Engineer: The target is a HAD hydrolase, family IA, variant 1: MIKTILFDVDGTIVDTQKVVLSTFKEVIKEYLNANVNINDLAFALGIPGRDAIKHFTNNKVLINKMAKSWSEKASNRVNEDTLFNNISETIKSLSQEGITLGIVTSKTKQEYINEVSHFGLDDYFDVIVTASDTKNHKPNPEPLNFAISKLGVDRTETLYVGDTKYDMLTANAAKVKFALANWGAHEELPEADYQLNNPINLEEIVKG

The starting binder is a 79-residue minibinder: MDEEELFLEFLREKAEDEEIREKIEELKNFDEFLVEINSELLNEFLEKYGLERSDISQGEQGKVMEEFWEEFQEKYGRR

This is the structural model for those sequences.
Amino acid sequence: MIKTILFDVDGTIVDTQKVVLSTFKEVIKEYLNANVNINDLAFALGIPGRDAIKHFTNNKVLINKMAKSWSEKASNRVNEDTLFNNISETIKSLSQEGITLGIVTSKTKQEYINEVSHFGLDDYFDVIVTASDTKNHKPNPEPLNFAISKLGVDRTETLYVGDTKYDMLTANAAKVKFALANWGAHEELPEADYQLNNPINLEEIVKG
Amino acid sequence: MDEEELFLEFLREKAEDEEIREKIEELKNFDEFLVEINSELLNEFLEKYGLERSDISQGEQGKVMEEFWEEFQEKYGRR
């Protein structure tokens, strides 16, 4: 049935939440001289960054500076990101079962190398498609079509696993089944072909 | 003007082009607009202002695109 699984990275394989929230706390302290509890910042994980900052200030110039600083601080701390629970084990297991695996990410090639390769999973992926590989990007289907073409696989036997609406739209436009990675998602997508609460649920999908 | 405001103004300017307006008018809904047009217009915007993709997040891009889509439907919409 499903013989190929393509994955997004952020929010699907890599958990960026801790770094996103801790750097937001730092920015709030630096620019607003306020000490907020990280637990009070969870609302920020599901909304645009500038909208999260507007919760604390209405000054447009300050919002722009904080958004830029937040992005830079998070980017400088990517080595503190972790894999989601069970991701490494699941990828290794699927590979051993002969499932074709790939990455399709909005990261550039350099970002992928700097931020993801150190987790030691690259050799399990038969293709790694980054934003550097295509002219058009998610939610345009080109990145998925490129991965499918490079692998020479049947799109009707291919699953895309992601955590956002853009990932779902990309899959739908490419005529590929979509699975929502609920362990990383911050929005509900009832139209997804599969709802996954744990990476190990992929084992059930490949069995039929 | 921040990147969100610049992007919205850019989209408004692109809508003045009849060929682009006709392309947008053929689309059924906002999701189709995102799939078909988003990457092209975003790439042109980034190039025009010397910006990187990291200068405007995916969520911020979506917010601007949705606001533009709503304005476009009010001005040129079939309903």
């Amino acid at each position: 049935m499903i013989k190929t699984i393509l994955f997004d990275v952020d929010g699907t394989i890599v958990d960026t939440q801790k770094v996103v929230l801790s750097t937001f706390k730092e920015v709030i302290k630096e620019y607003l001289n306020a000490n907020v509890n990280i637990n009070d910042l969870a609302f920020a994980l599901g909304i645009p960054g500038r909208d999260a900052i507007k919760h604390f200030t209405n000054n447009k110039v300050l919002i722009n500076k904080m958004a830029k600083s937040w992005s830079e601080k998070a980017s400088n701390r990517v080595n503190e990101d972790t894999l989601f629970n069970n991701i490494s084990e699941t990828i290794k297991s699927l590979s051993q079962e002969g499932i074709t695996l790939g990455i399709v990410t909005s990261k550039t090639k350099q970002e992928y190398i700097n931020e993801v390769s150190h987790f030691g999973l690259d050799d399990y992926f038969d293709v790694i498609v980054t934003a550097s590989d295509t002219k058009n990007h998610k939610p345009n289907p080109e990145p998925l079509n490129f991965a499918i073409s490079k692998l020479g696989v049947d799109r009707t036997e291919t699953l895309y696993v992601g955590d956002t609406k853009y990932d779902m739209l990309t899959a739908n436009a490419a005529k590929v089944k979509f699975a929502l990675a609920n362990w990383g998602a911050h929005e509900e997508l009832p139209e997804a072909d599969y709802q996954l609460n744990n990476p190990i649920n992929l084992e059930e999908i490949v069995k039929g | 003007m921040d990147e969100e405001e610049l992007f919205l103004e850019f989209l408004r300017e692109k809508a003045e082009d009849e060929e682009i307006r006709e392309k947008i008018e053929e689309l059924k809904n906002f999701d189709e607009f995102l799939v078909e047009i988003n990457s092209e217009l975003l790439n042109e915007f980034l190039e025009k202002y010397g910006l990187e993709r990291s200068d405007i997040s995916q969520g911020e891009q979506g917010k601007v695109m949705e606001e533009f889509w709503e304005e476009f439907q009010e001005k040129y919409g079939r309903r």

Where do they meet?

Analyst: Binder helix 3 lies along the target's K135 to N140 loop and the helical residues K165, Y166 and L169. Acidic residues on binder helices 1 and 4 pair with target R50 and K60. All structures and binding effects here are computed predictions, not measurements.

Engineer: With the starting binder as the template, are V35Y and Q58V bad news for binding?

Analyst: Yes, predicted binding is far worse. In the template, V35 on helix 3 hydrogen-bonds to target N140 through its backbone, and Q58 on helix 4 rests against target Y166. The variant has no reliable pose. Tyrosine may be too bulky, or valine too short.

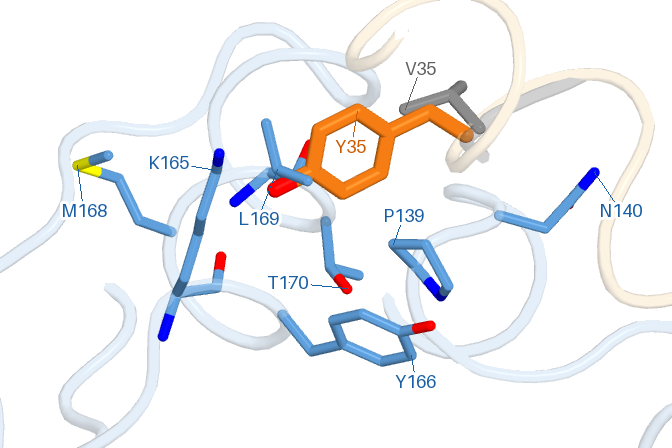
V35Y laid onto the template's pose near target N140, Y166 and L169, with the old side chain gray, the new one orange and target residues blue. The close-ups each come from a single predicted structure, whose polar contacts are dashed; the text goes by what most predictions agree on, which may be fewer bonds.

Engineer: What do D31L, N38Y and G59L do to binding?

Analyst: Decline, and the predicted drop is steep. Binder D31 forms a salt bridge with target K165, which leucine cannot do. Binder N38 and G59 only graze the target, near Y166 and P48 respectively, and both become much larger. With no dependable placement for the variant, lost charge and crowding both remain possible causes.

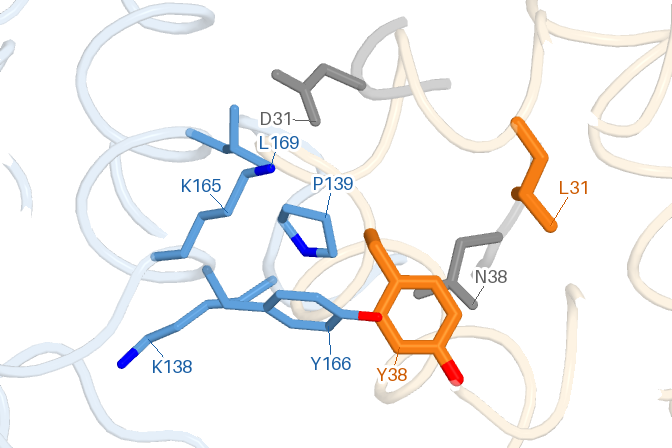
D31L and N38Y laid onto the template's pose near target K165, Y166 and L169.

Engineer: Do V35A and S54H make the association less stable?

Analyst: Yes, much less stable in the model, which cannot settle on a pose. Alanine could keep the backbone hydrogen bond to target N140, but offers less nonpolar surface. Binder S54, in a loop, only brushes target S71, where histidine might not fit.

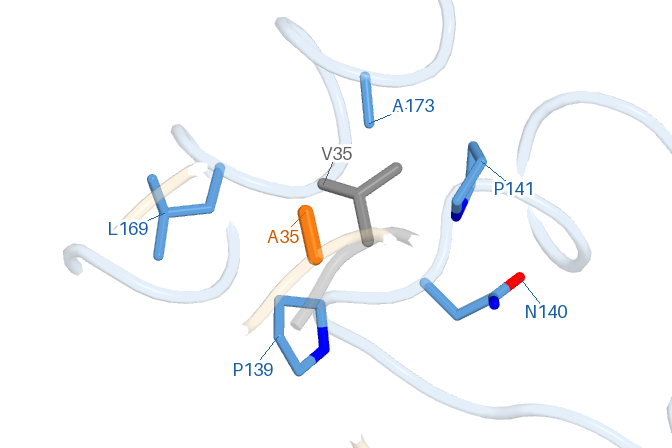
V35A beside target N140, L169 and A173.

Engineer: Say what N38M and D55A do to the interaction.

Analyst: They tighten it in the prediction, and this variant becomes the template. Where asparagine only skimmed the target, M38 packs against target Y166, plausibly because a flexible, nonpolar chain suits an aromatic ring. The binder's loop residue D55 gives up a faint contact with target R50, so that edit could also contribute.

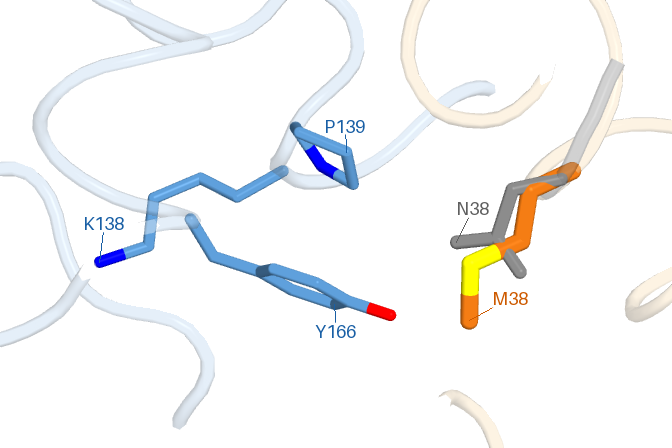
N38M beside target K138, P139 and Y166.

Engineer: Do E4K and R53E tighten or loosen the modelled complex?

Analyst: They loosen it greatly. The template's E4, on helix 1, packs against target R50 and forms a salt bridge with it, while lysine makes no lasting contact. At binder loop position 53, glutamate keeps arginine's hydrogen bond to target H137 but loses the packing. Both edits reverse a charge, and either could be costly.

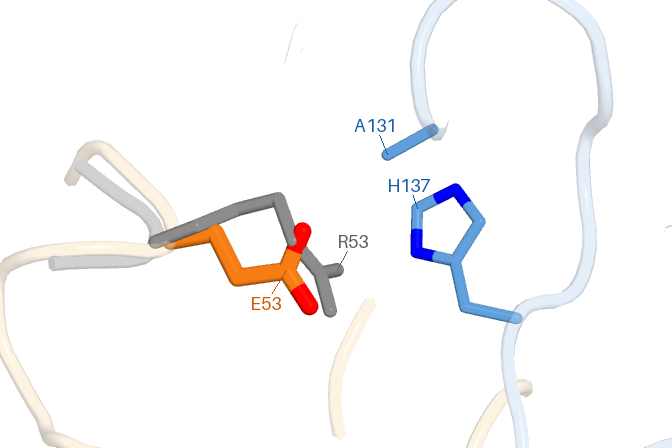
R53E beside target A131 and H137.

Engineer: Are I37F and E44Q bad news for binding?

Analyst: No, the prediction is good news, and both join the template. Neither helix 3 position holds a contact with the target before or after. Nearby, binder L34 gains packing on target L169 and binder M38 on target P139, while V35 loses its hydrogen bond to target N140. The helix may be seated a little differently.

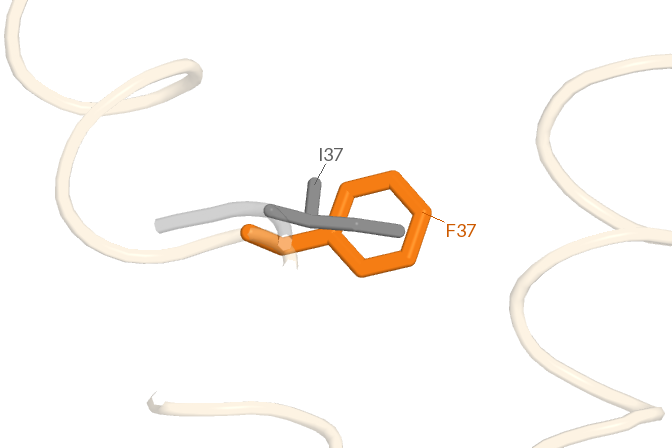
I37F, with no target residue close enough to draw.

Engineer: Give me a verdict on L34Y with S39H.

Analyst: Decline, with far weaker predicted binding and no trustworthy pose. Binder L34 sits against target Y166 and L169. Binder S39 nestles against target N136 and H137, hydrogen-bonding to the backbone of H137. Larger rings at such close contacts could push helix 3 away.

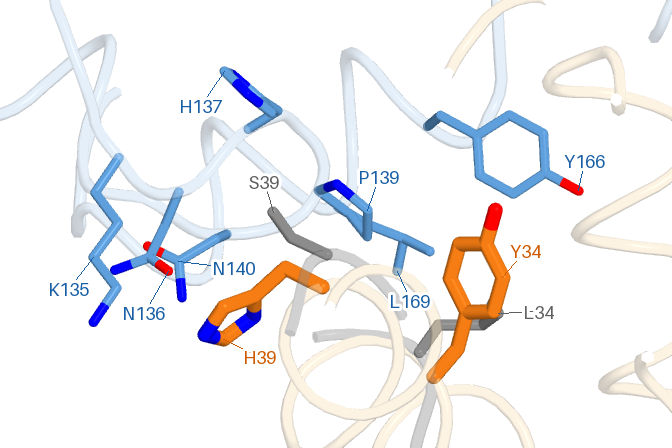
L34Y and S39H near target N136, H137, Y166 and L169.

Engineer: Is the association less stable with D2N and D31V?

Analyst: Yes, the predicted loss is large, and the variant's placement is uncertain. Binder D2, in the opening loop, only grazes target R50, K60 and N64. Binder D31 pairs with target K165 and packs on L169, and valine cannot supply the charge. I suspect that edit more, though both remove an acid near basic residues.

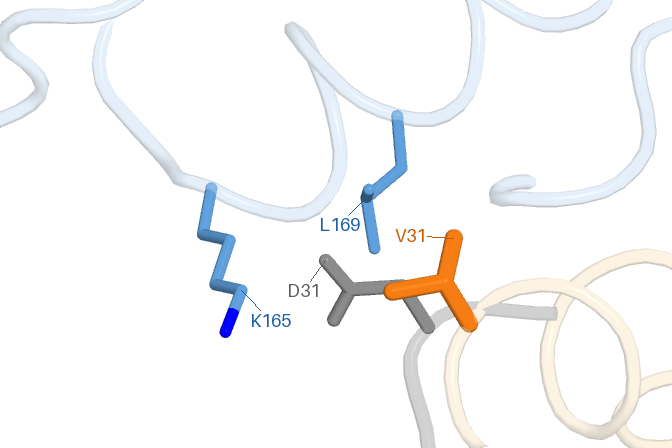
D31V beside target K165 and L169.

Engineer: What do D31P, N43T and R53E do to the interaction?

Analyst: They loosen it sharply in the model, leaving no convincing pose. Proline cannot pair with target K165 and may distort helix 3. Threonine may not reach the backbone of target K135 as binder N43 does, and binder R53 is again replaced beside target H137. Their effects cannot be separated.

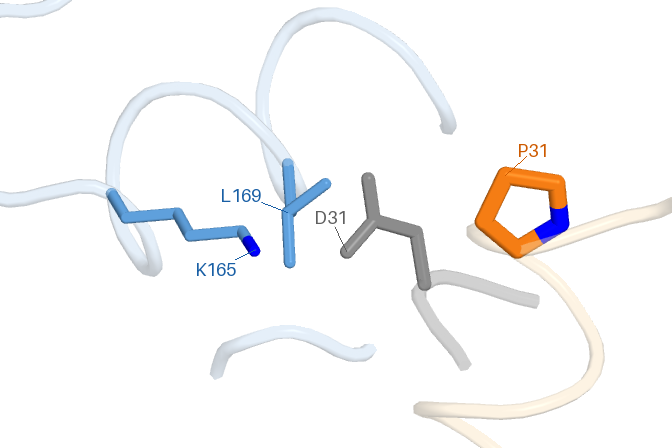
D31P laid onto the template's pose near target K165 and L169.

Engineer: In the model, do M38F and Q58E tighten or loosen the complex?

Analyst: They loosen it. Binder F38 packs on target P139 and Y166, as methionine does. Binder E58, however, loses glutamine's packing on Y166 and merely brushes target S106. The contacts point toward Q58E, perhaps because a charge suits that ring poorly, but M38F is not cleared.

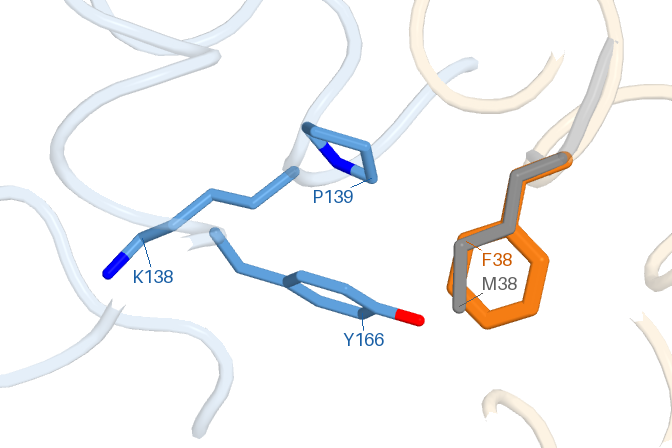
M38F beside target K138, P139 and Y166.

Engineer: Are E25L and Q44E bad news?

Analyst: Neither good nor bad: predicted binding is about the same, and the template stays. These positions, on binder helices 2 and 3, have no steady target contact with either residue. Restoring E44 at no evident cost hints that I37F mattered more in the earlier pair, though E25L clouds the comparison.

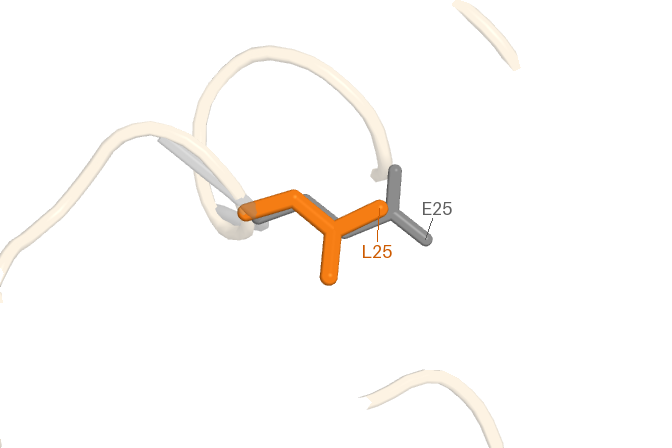
E25L, with no target residue within drawing range.

Engineer: Sum up the effect of E3Y and R53T.

Analyst: Decline, as predicted binding goes. The template's E3, on helix 1, forms salt bridges with target R50 and K68, and its R53 packs on and hydrogen-bonds to target H137. Neither replacement keeps a steady contact, probably because tyrosine lacks the charge and threonine the reach.

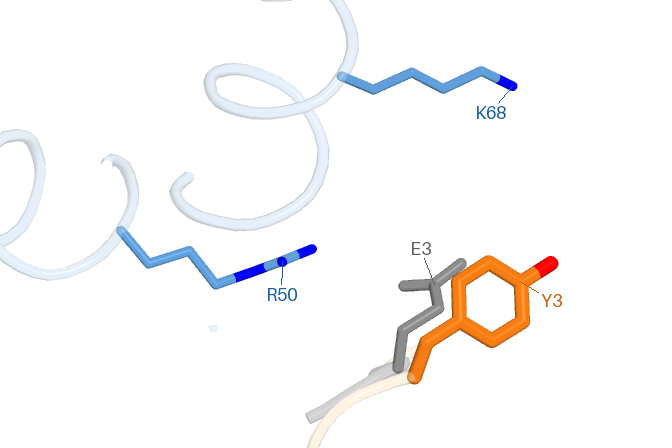
E3Y beside target R50 and K68.

Engineer: Do D2H and V35H destabilize the association?

Analyst: Yes, severely in the prediction, and no pose is reliable. Binder D2 has only glancing contacts, whereas V35 now packs against target A173. Variants with tyrosine, alanine and histidine at 35 all fare badly, suggesting a spot sized for valine, although each carries another edit.

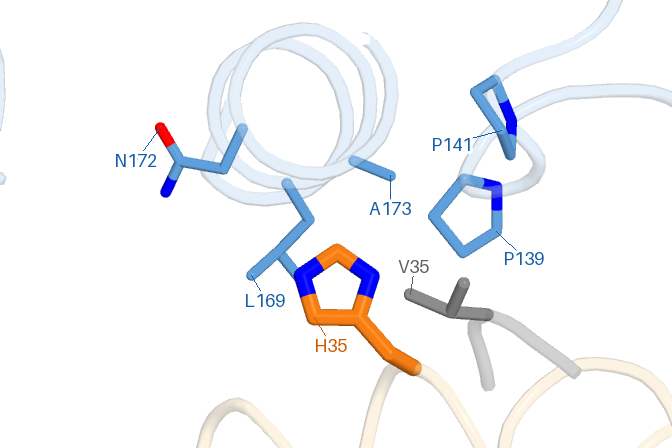
V35H near target P141, L169 and A173.

Engineer: Say what E3A, M38F and E60S do to the interaction.

Analyst: They loosen the modelled interaction a great deal. Binder A3 loses the salt bridges to target R50 and K68. On helix 4, S60 barely reaches R50, giving up glutamate's packing and salt bridge. Binder F38 still meets target P139 and Y166, but binder Q58 loses its packing on Y166. Stripping acids from around R50 is a likely cause.

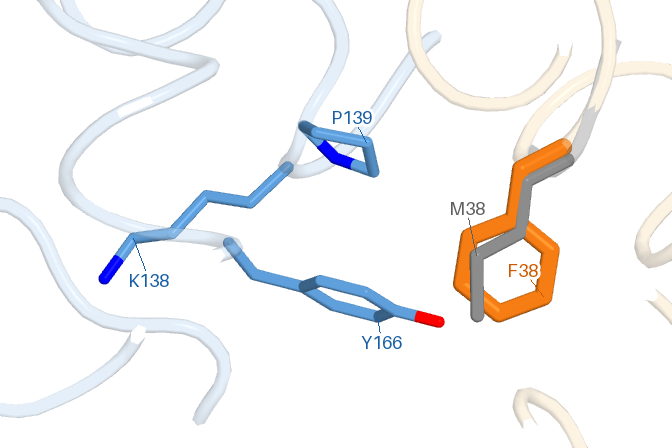
M38F near target K138, P139 and Y166.

Engineer: Do E26K, L27V and L42F tighten or loosen the computed complex?

Analyst: They tighten it, and all three enter the template. They lie on binder helix 2, the following loop and helix 3, respectively. None holds a target contact before or after, so the contacts do not explain the gain.

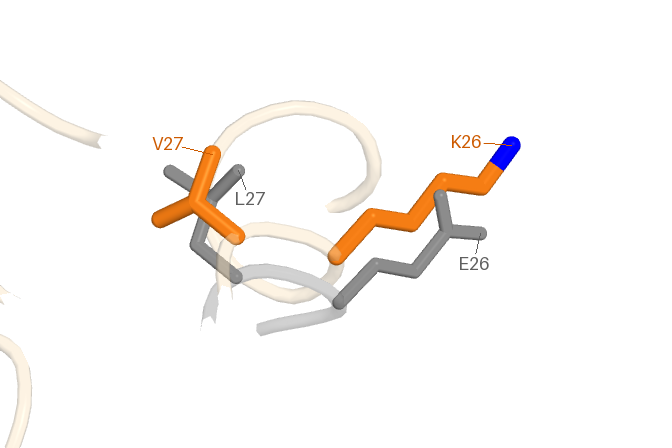
E26K and L27V, with no target residue near enough to show.

Engineer: Are E5D, K23R and E74K bad news for binding?

Analyst: No, predicted binding hardly moves, and the template is kept. On binder helix 1, the shorter aspartate preserves glutamate's salt bridge to target K60. Positions 23 and 74, on binder helices 2 and 4, have no lasting target contact either way.

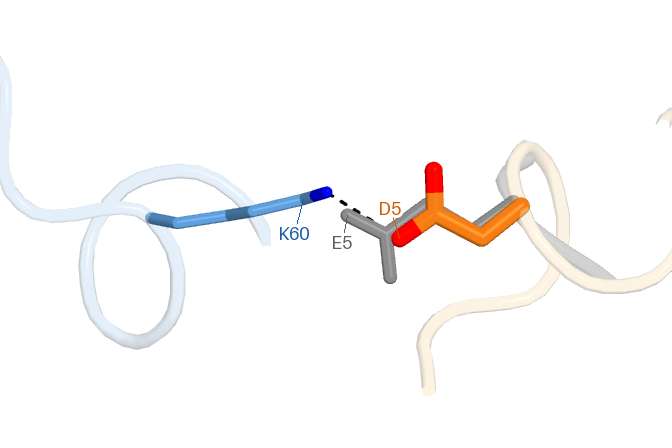
E5D beside target K60.

Engineer: And, the effect of E5D and K23R alone?

Analyst: None, or close to it in the prediction, so the template stands. Binder D5 again pairs with target K60, and binder E60 loses its packing on target P48 without evident cost. Comparing the two variants suggests that E74K matters little.

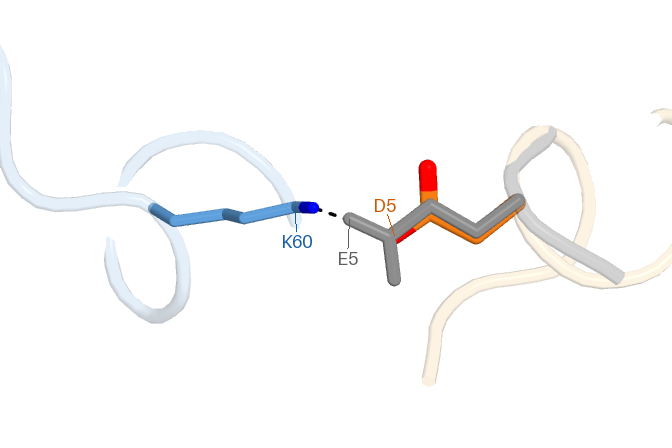
E5D and its neighbour, target K60.

Engineer: Do D31S and L34V make the association less stable?

Analyst: Yes, it is predicted to be less stable. Binder S31 loses the salt bridge to target K165 and only brushes L169. Binder V34 packs on target P139, where leucine packed on L169. Both shorter side chains withdraw from L169, which may add to the cost of the lost charge.

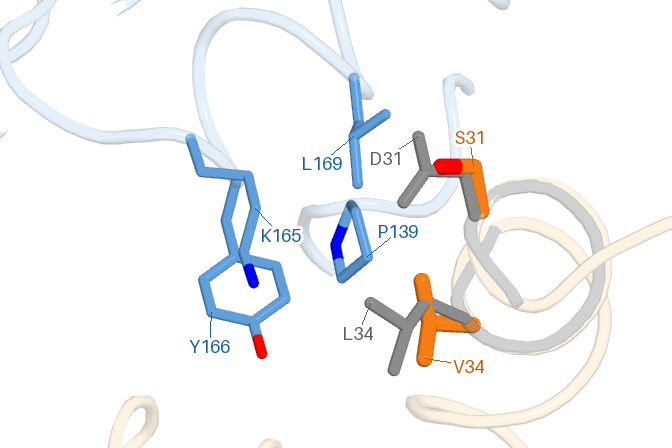
D31S and L34V near target P139, K165, Y166 and L169.

Engineer: Which design is best overall?

Analyst: The template carrying E26K, L27V, I37F, N38M, L42F, E44Q and D55A. It has a confidently modelled interface and far better predicted binding than the start.

Its sequence is: MDEEELFLEFLREKAEDEEIREKIEKVKNFDEFLVEFMSELFNQFLEKYGLERSAISQGEQGKVMEEFWEEFQEKYGRR

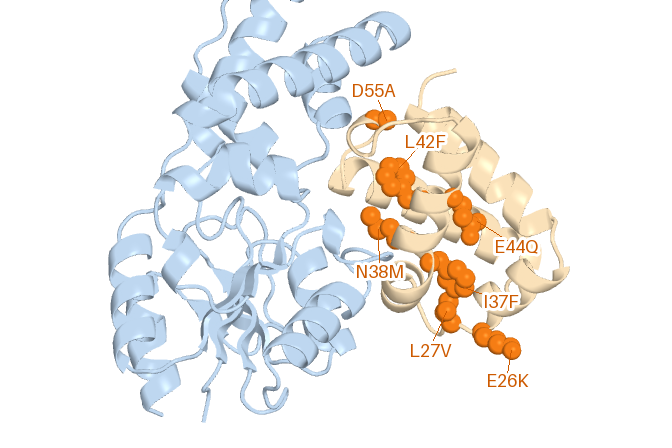
The whole final complex, with the target pale blue, the binder pale orange and side chains that differ from the start as orange spheres.

Engineer: What does this target want from a binder?

Analyst: The predictions favor a closely fitted nonpolar face on helix 3: binder L34 against target L169, V35 against A173, and M38 against P139 and Y166. Polar binder residues hold the target's loop, with S39, N43 and Q58 hydrogen-bonding to the backbone of H137, K135 and K138, respectively. Binder Q58 also packs on target Y166, and the long R53 reaches target H137.

They also favor complementary charges: binder D31 with target K165, E60 with R50, E3 with K68, either acid at 5 with K60, and binder K63 with target D51. Every variant replacing D31 fares worse.

The predictions argue against removing those acids or E4, resizing binder positions 34, 35 and 39, or replacing R53 and Q58. Positions off the interface are more tolerant and can accompany gains. Since every variant combines edits, the case for any single residue remains an inference.